# A Nanobody Against an Archaeal HEPN Domain-Containing Protein

The target is a HEPN domain-containing protein from Archaea.

Target sequence: MDTSDIKLREVYILRDLSEYFRLREMLNEILSSYNVKSSLEILKKIERGELPEHPTYEDYLEAKSLEEDLKLLRESLKKQFEELI

Starting nanobody, numbered sequentially along the chain: QVQLQESGGGLVQAGGSLTLSCAVSGLTYGSYVIGWFRQAPGKEREFVAAITWLSGTTYYTDSVKGRFTISRDNAKNTVFLQMNSLKPEDTAVYYCAAGRRLGGRTAGNPEKYEYWGQGTQVTVSS

Predicted complex (target, then binder):
């Protein structure tokens, strides 16, 4: 198999890694704005009455979805690295 | 070019069901949210449901939770909105929209969606 196939695999890894870091940065912005370490902690603050449901719940949902997307990208990147090596 | 095409709207009696479809084409690489919004006459466009393109994480406005289900078929690039237990207050034009995740709140914020379909009418008779 030639150099162009190896280069294509590297392009896909770099693209996915770039997206991973971008999403991680977006998640960290939300979590730091609430001084928490996970989306679940945002939800608990709402349930305890420490924060108003609106608009805080929308940030919780955004953070939760970022956590799920990051989990999938992490798993995909791990697999891609294993196949490259 | 990104294009969104809704289908499946119509007239249904209260308590009935409909399934809306949104065919999505032309998305470039990236993390997207696909959402459904609705607009009743004389009212502001409101969020209904959304789904993330990658992980399939779902979001619902409170008034539709337990009645509506959003899902996707990535092989067909299609997003579905299953609407059960329909009420007259669900009557609206339903729009499919797509937004690249660029920061801030995406799912329920129409300003974050760059691409919009033409809309499909749903009418629920009492």
């Amino acid at each position: 198999m030639d150099t162009s196939d190896i280069k294509l695999r590297e392009v896909y890894i770099l693209r996915d890694l770039s997206e991973y870091f971008r999403l991680r940065e977006m998640l960290n912005e939300i979590l730091s704005s609430y001084n928490v370490k996970s989306s679940l902690e945002i939800l608990k603050k709402i349930e305890r009455g420490e924060l108003p449901e609106h608009p805080t719940y929308e940030d919780y949902l955004e953070a939760k979805s970022l956590e799920e997307d990051l989990k999938l990208l992490r798993e995909s990147l791990k697999k891609q690295f294993e196949e490259l090596i | 070019q990104v294009q969104l095409q809704e289908s499946g709207g119509g007239l249904v009696q209260a308590g009935g069901s409909l399934t809306l479809s949104c065919a999505v084409s032309g998305l470039t690489y990236g993390s997207y949210v696909i959402g459904w919004f609705r607009q009743a006459p004389g009212k502001e466009r409101e969020f209904v449901a959304a789904i993330t393109w990658l992980s399939g994480t779902t979001y619902y406005t409170d008034s539709v939770k337990g009645r509506f289900t959003i899902s996707r078929d990535n092989a067909k690039n299609t997003v579905f909105l299953q609407m059960n237990s329909l009420k007259p207050e669900d009557t609206a034009v339903y729009y499919c929209a797509a937004g690249r995740r660029l920061g801030g709140r995406t799912a329920g914020n129409p300003e974050k969606y760059e691409y919009w379909g033409q809309g499909t009418q749903v009418t629920v008779s009492s």

Every structure and every effect on binding described here was computed by a prediction model; none was measured in a laboratory.

Trial 1. The mutations were Ser55Lys/Arg105Ser, in CDR2 and CDR3 of the starting design. Ser55 lay against the target's Glu68 and hydrogen-bonded to its Asp69 through both backbone and side chain, while Arg105 formed a salt bridge with the target's Asp59. The double mutant came out far behind in the prediction, and the starting design remained the running best. The model did not settle on a placement for either new residue. Lysine's positive charge should suit Glu68 and Asp69, so its greater size is the likelier problem at 55, though the two mutations cannot be separated.

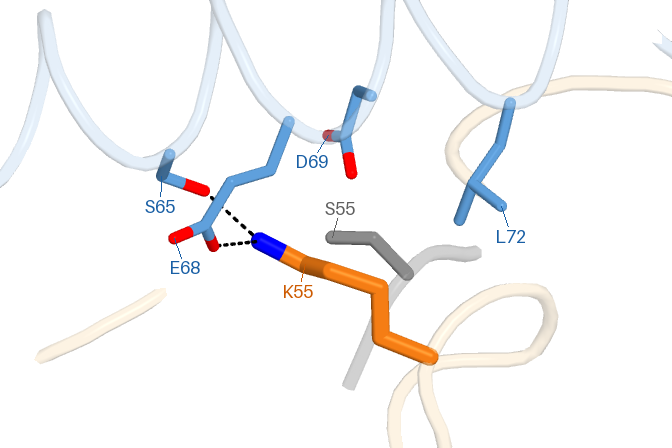
Ser55Lys beside the target's Ser65, Glu68, Asp69 and Leu72, with the old side chain in gray, the new one in orange and the target's residues in blue. Dashes in these pictures mark polar contacts in a single prediction; some don't hold up in repeat predictions, and the text doesn't count them.

Trial 2. Tyr59Lys was a single mutation in CDR2. Tyr59 rested on the target's Leu61 and hydrogen-bonded to its Ser65. Predicted affinity was essentially unchanged, and the starting design was kept. Lys59 held no steady contact with the target, but the binder's Thr57 gained a hydrogen bond to Ser65, Arg100 now lay along Arg22, and Arg101 reached Leu23. These gains may have offset what the tyrosine had supplied.

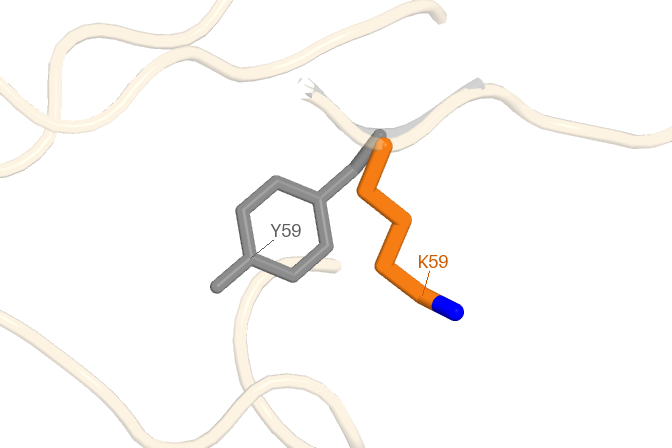
Tyr59Lys, with the old binder laid onto the new pose; no target residue is close enough to be drawn.

Trial 3. Two CDR2 threonines were replaced together: Thr52Asn/Thr57Ile. Thr52 made only slight contact with the target's Ser65 and Asp69, whereas Thr57 sat firmly against Ser65. The variant fell far behind the running best, which stayed the starting design, and neither new side chain was placed reliably. Isoleucine cannot offer the polar hydroxyl that threonine presents to a serine, which may have contributed, but the pair was tested only together.

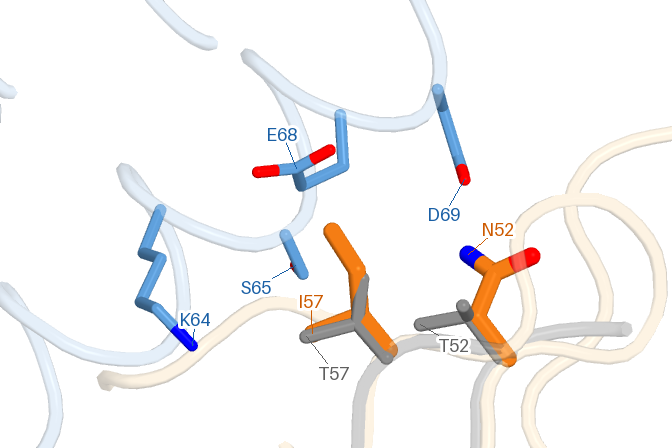
Thr52Asn and Thr57Ile, the variant laid onto the earlier design's pose, near the target's Lys64, Ser65, Glu68 and Asp69.

Trial 4. The mutations were Ser55Asn/Leu102Tyr. Ser55 had the contacts with the target's Glu68 and Asp69 described in trial 1; Leu102, in CDR3, only grazed Arg22 and Met26. The pair came out ahead in the prediction and became the running best. Asn55 kept the contacts with Glu68 and Asp69 and added hydrogen bonds to Ser65, through both that residue's backbone and its side chain. Tyr102 still made only slight contact, now also with Glu62. Elsewhere, the binder's Ser31 exchanged a hydrogen bond to Glu19 for one to Asp69, Thr57 gained one to Ser65, and Arg100 lay against Arg22. Asparagine's polar amide probably suits this polar patch, although this trial alone could not separate it from Tyr102.

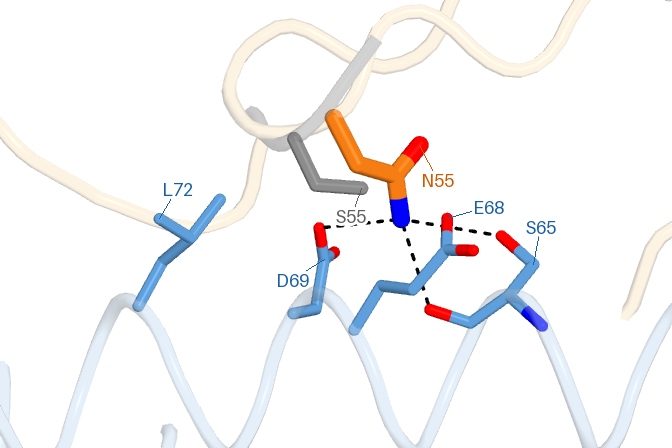
Ser55Asn beside the target's Ser65, Glu68, Asp69 and Leu72.

Trial 5. Three loops changed at once in Ser31His/Leu54Phe/Gly103Leu. In the running best, Ser31 lay on the target's Leu23 and hydrogen-bonded to Asp69, Leu54 covered Asp69 and Leu73, and Gly103 brushed Met26 and Glu62. Predicted affinity fell sharply, so the design from trial 4 was retained. None of the new residues had a dependable position. All three are larger than those they replaced, and crowding is a plausible cause, but the trial does not show where.

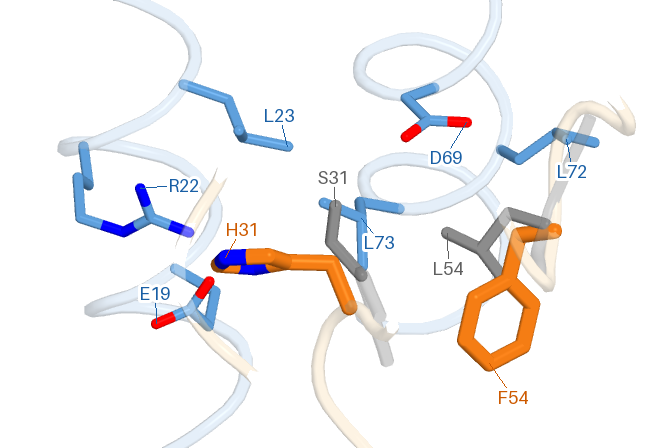
Ser31His and Leu54Phe, the variant laid onto the earlier design's pose, near the target's Glu19, Arg22, Leu23, Asp69, Leu72 and Leu73.

Trial 6. The mutations were Tyr29Val/Ser31Arg/Gly103His. Tyr29, in CDR1, covered the target's Leu73 and Ser76; Ser31 touched Leu23 and hydrogen-bonded to Asp69; Gly103 made slight contact with Met26 and Glu62. This variant came out far behind, leaving the running best as it was, and its new contacts could not be read. Valine is smaller than tyrosine and lacks its aromatic ring, so lost coverage at 29 may be part of the reason.

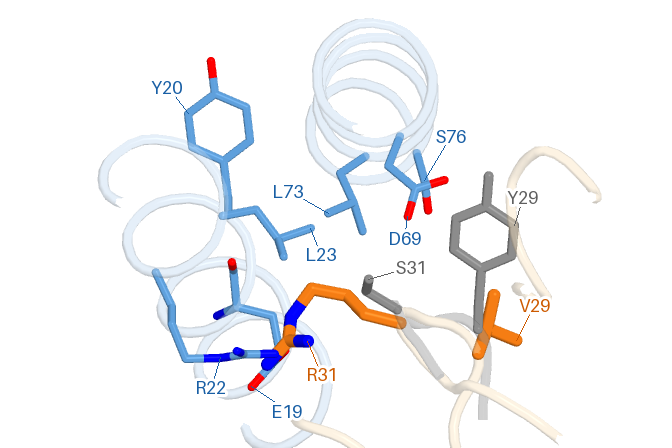
Tyr29Val and Ser31Arg, the variant laid onto the earlier design's pose, near the target's Glu19, Tyr20, Arg22, Leu23, Asp69, Leu73 and Ser76.

Trial 7. Leu54Val/Tyr59Trp/Arg100Tyr altered two CDR2 residues and one in CDR3. Leu54 covered the target's Asp69 and Leu73, and Tyr59 hydrogen-bonded to Glu62. Arg100 formed a salt bridge with Glu19 while lying against Arg22, a neighbor of like charge. The prediction put the triple mutant far below the running best, which was kept. No reliable contacts emerged for the replacements. Tyrosine cannot replace arginine's positive charge opposite Glu19, a likely contributor among three inseparable changes.

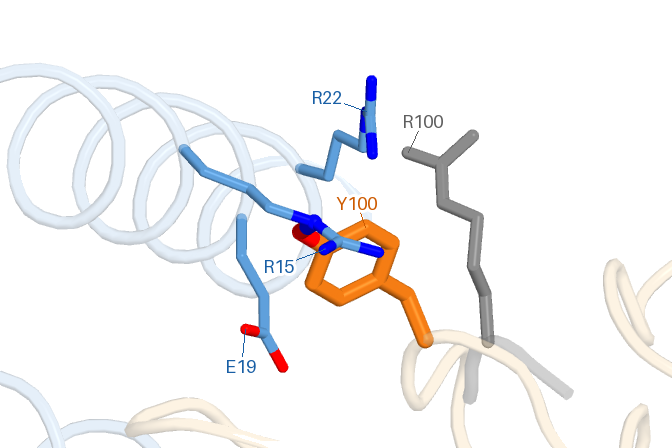
Arg100Tyr near the target's Arg15, Glu19 and Arg22.

Trial 8. Thr52Leu was tested alone. Thr52 had no steady contact with the target in the running best. The mutant came out behind in the prediction, by a plain but not a large margin, and was not carried forward. Leu52 only grazed the target's Ser65, even as the binder's Asn55 settled more closely on Asp69. A nonpolar side chain has little to offer a serine, which may explain the lack of benefit; the contacts do not account for the drop itself.

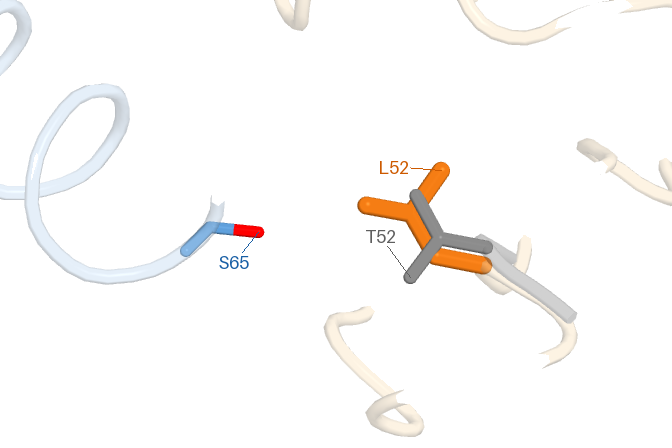
Thr52Leu near the target's Ser65.

Trial 9. The mutations were Thr28Val/Leu54Phe/Thr57His. Thr28, in CDR1, hydrogen-bonded to the target's Arg15; Leu54 covered Asp69 and Leu73; Thr57 both touched Ser65 and hydrogen-bonded to it. Predicted affinity dropped by a large margin, and the running best stood. The model gave no trustworthy placement for the new residues. Valine has no hydroxyl with which to keep the Arg15 hydrogen bond, one probable loss among several possible ones.

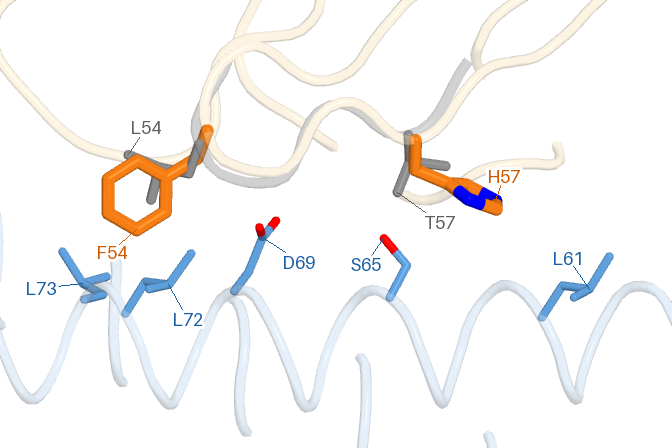
Leu54Phe and Thr57His near the target's Leu61, Ser65, Asp69, Leu72 and Leu73.

Trial 10. Ser31Gln/Arg101Lys/Gly104Val combined one CDR1 mutation with two in CDR3. Ser31 touched the target's Leu23 and hydrogen-bonded to Asp69. Arg101 made salt bridges with Glu62 and Asp69, hydrogen bonds to Ser65 and, from its backbone, to Arg22, and contact with Ser65 and Leu66. Gly104 hydrogen-bonded to Glu62 through its backbone. The variant ranked far behind, so nothing was carried forward, and its own contacts remained unresolved. Lysine keeps the positive charge of arginine but has fewer hydrogen-bonding groups, which may matter at so well-connected a position.

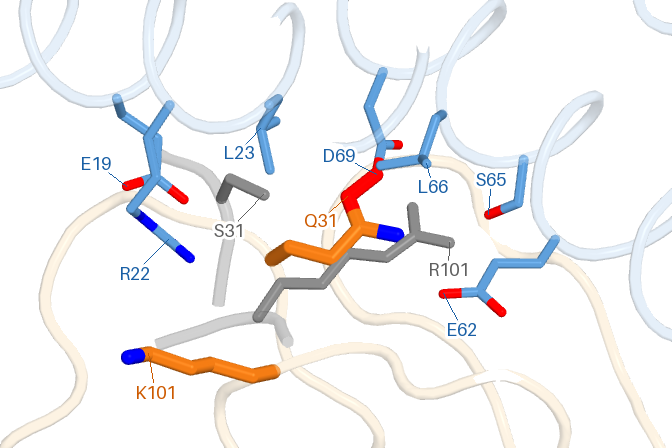
Ser31Gln and Arg101Lys near the target's Glu19, Arg22, Leu23, Glu62, Ser65, Leu66 and Asp69.

Trial 11. Tyr102Leu restored the starting residue at 102 while leaving Asn55 in place. Tyr102 made only slight contact with the target's Arg22, Met26 and Glu62. The single mutant came out ahead in the prediction and became the running best. Leu102 itself merely grazed Met26 and Glu62. Around it, the binder's Tyr32 gained contact with and a hydrogen bond to Arg15, and Asn55 closed on Asp69, while Ser31 left Leu23 and Arg101 lost some contact with Ser65. The contacts at 102 do not explain the gain. The result does clarify trial 4: the predicted benefit there came from Ser55Asn, not Leu102Tyr.

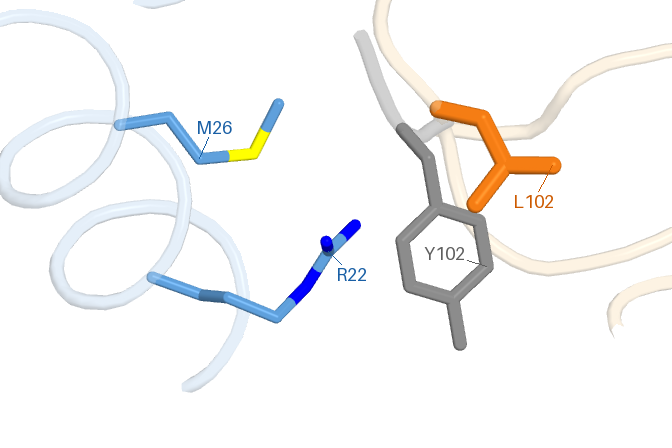
Tyr102Leu near the target's Arg22 and Met26.

Trial 12. Leu54Pro was a single CDR2 mutation. Leu54 covered the target's Asp69, Leu72 and Leu73. In the prediction the mutant came out far behind, and the running best did not change. Pro54 could not be placed with confidence. Proline is more rigid than leucine and has a smaller nonpolar side chain, so it probably could not fill the same role.

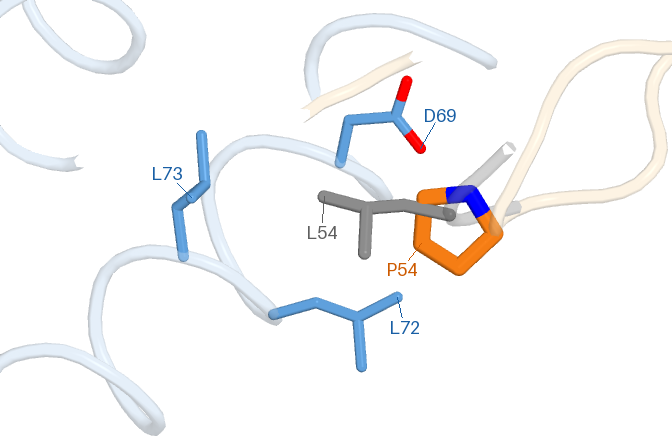
Leu54Pro near the target's Asp69, Leu72 and Leu73.

Trial 13. The mutations were Gly30Ser/Tyr32Arg/Arg105Gly. Gly30 made slight contact with the target's Arg15 and Asp16, Tyr32 touched and hydrogen-bonded to Arg15, and Arg105 formed a salt bridge with Asp59. Predicted affinity fell by a wide margin; the running best was retained, and the altered residues had no dependable contacts. Arg32 would bring a positive charge toward the target's Arg15, so repulsion is a reasonable suspicion, though not one this trial isolates.

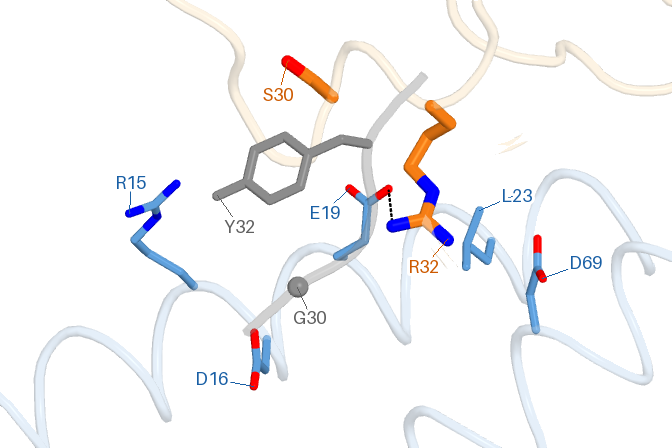
Gly30Ser and Tyr32Arg near the target's Arg15, Asp16, Glu19, Leu23 and Asp69.

Trial 14. Tyr32Trp/Arg100Asn/Gly103Leu were introduced together. Tyr32 touched and hydrogen-bonded to the target's Arg15; Arg100 paired with Glu19 and lay against Arg22; Gly103 grazed Met26 and Glu62. The triple mutant was predicted to bind far less well, and it was set aside. Its new side chains had no settled positions. Asparagine is uncharged and cannot maintain a salt bridge with Glu19, which may account for some of the loss.

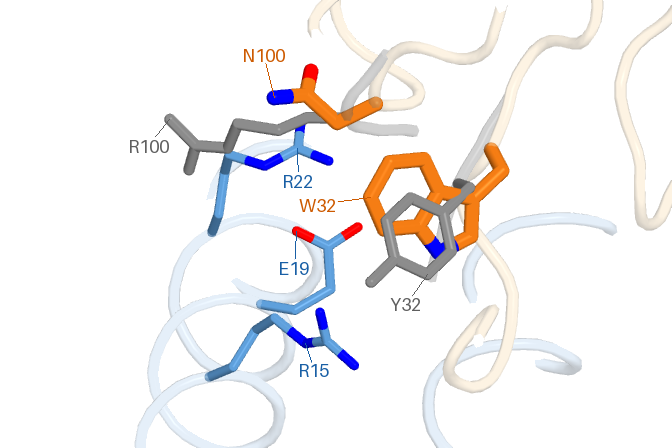
Tyr32Trp and Arg100Asn near the target's Arg15, Glu19 and Arg22.

Trial 15. The mutations were Tyr29Trp/Leu102Asn/Gly103Leu. In the running best, Tyr29 lay against the target's Ser76, while Leu102 and Gly103 both made slight contact with Met26 and Glu62. The variant came out ahead in the prediction and became the running best. Trp29 covered Leu72, Leu73 and Ser76, and its backbone hydrogen-bonded to Arg15. Leu103 now lay firmly on Met26 and Glu62; Asn102 still only grazed them. The binder's Ser31 gained a hydrogen bond to Glu19, whereas Tyr32 lost its main contacts with Arg15 and Arg105 lost its salt bridge with Asp59. The larger nonpolar surfaces of Trp29 and Leu103 probably helped, but their shares cannot be separated.

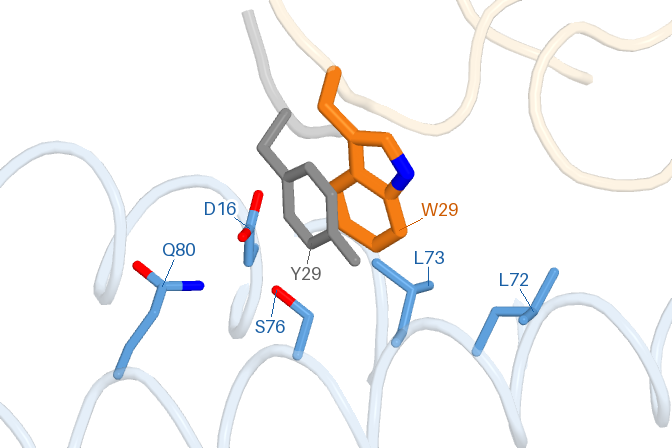
Tyr29Trp near the target's Asp16, Leu72, Leu73, Ser76 and Gln80.

Trial 16. The mutations were Trp29Tyr/Tyr32Ile/Asn55Gln. Trp29 had the contacts gained in trial 15, Tyr32 only grazed the target's Arg15, and Asn55 hydrogen-bonded to Ser65 and Asp69 while lying against Glu68 and Asp69. The variant came out far behind, and the running best was kept. No firm contacts could be assigned to the new residues. Glutamine carries the same amide as asparagine on a longer side chain, so the extra length may be poorly tolerated at 55; the other two mutations may also have contributed.

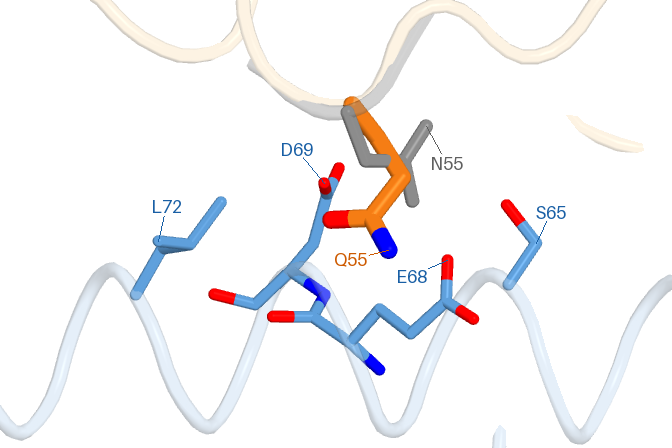
Asn55Gln, the variant laid onto the earlier design's pose, near the target's Ser65, Glu68, Asp69 and Leu72.

The overall best was the design from trial 15, which carries Tyr29Trp, Ser55Asn, Leu102Asn and Gly103Leu relative to the start. Its predicted affinity was far better than that of the starting design, with moderate confidence in the modelled interface.

Final nanobody: QVQLQESGGGLVQAGGSLTLSCAVSGLTWGSYVIGWFRQAPGKEREFVAAITWLNGTTYYTDSVKGRFTISRDNAKNTVFLQMNSLKPEDTAVYYCAAGRRNLGRTAGNPEKYEYWGQGTQVTVSS

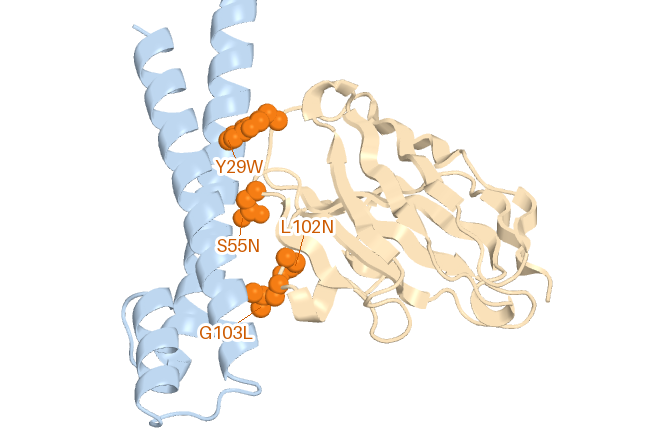
The whole final complex, with the target in pale blue, the binder in pale orange, and the side chains that differ from the start as orange spheres.

What this target wants from a binder

The predictions favor a compact, polar side chain at binder position 55, facing the target's Ser65, Glu68 and Asp69. Asparagine is the best-supported choice. Lysine and glutamine appeared only in poor combinations, so the case against longer side chains there is suggestive.

Nearby, position 54 favors leucine against Asp69 and Leu73. Proline alone was strongly unfavorable; phenylalanine and valine fared badly only alongside other mutations. Threonine at 57 suits Ser65, and threonine at 52 is preferable to leucine. Position 59 is more forgiving, since lysine there made little predicted difference.

In CDR3, arginines at 100 and 101 are worth keeping: they answer the acidic Glu19, Glu62 and Asp69, and every variant that replaced either one fell far behind, though always in company. At 102, leucine was predicted to be better than tyrosine, and asparagine was accepted within a successful combination. Leucine at 103 can cover Met26, but it also appeared in two poor combinations, so its value may depend on its surroundings. Glycine at 104 fits a backbone hydrogen bond to Glu62.

In CDR1, a large aromatic residue at 29, particularly tryptophan, appears suited to Leu72, Leu73 and Ser76. Small polar residues at 28 and 31 fit hydrogen bonds to Arg15 and Glu19. Replacements at 32 failed only in combinations, and the best design made little use of that residue. Likewise, the best design no longer showed the salt bridge from Arg105 to Asp59, so that contact seems dispensable in the model.

The predictions advise against giving up the positive charges facing the acidic residues, placing rigid proline at 54, and changing several contact residues at once, which often cost much and left the cause unclear.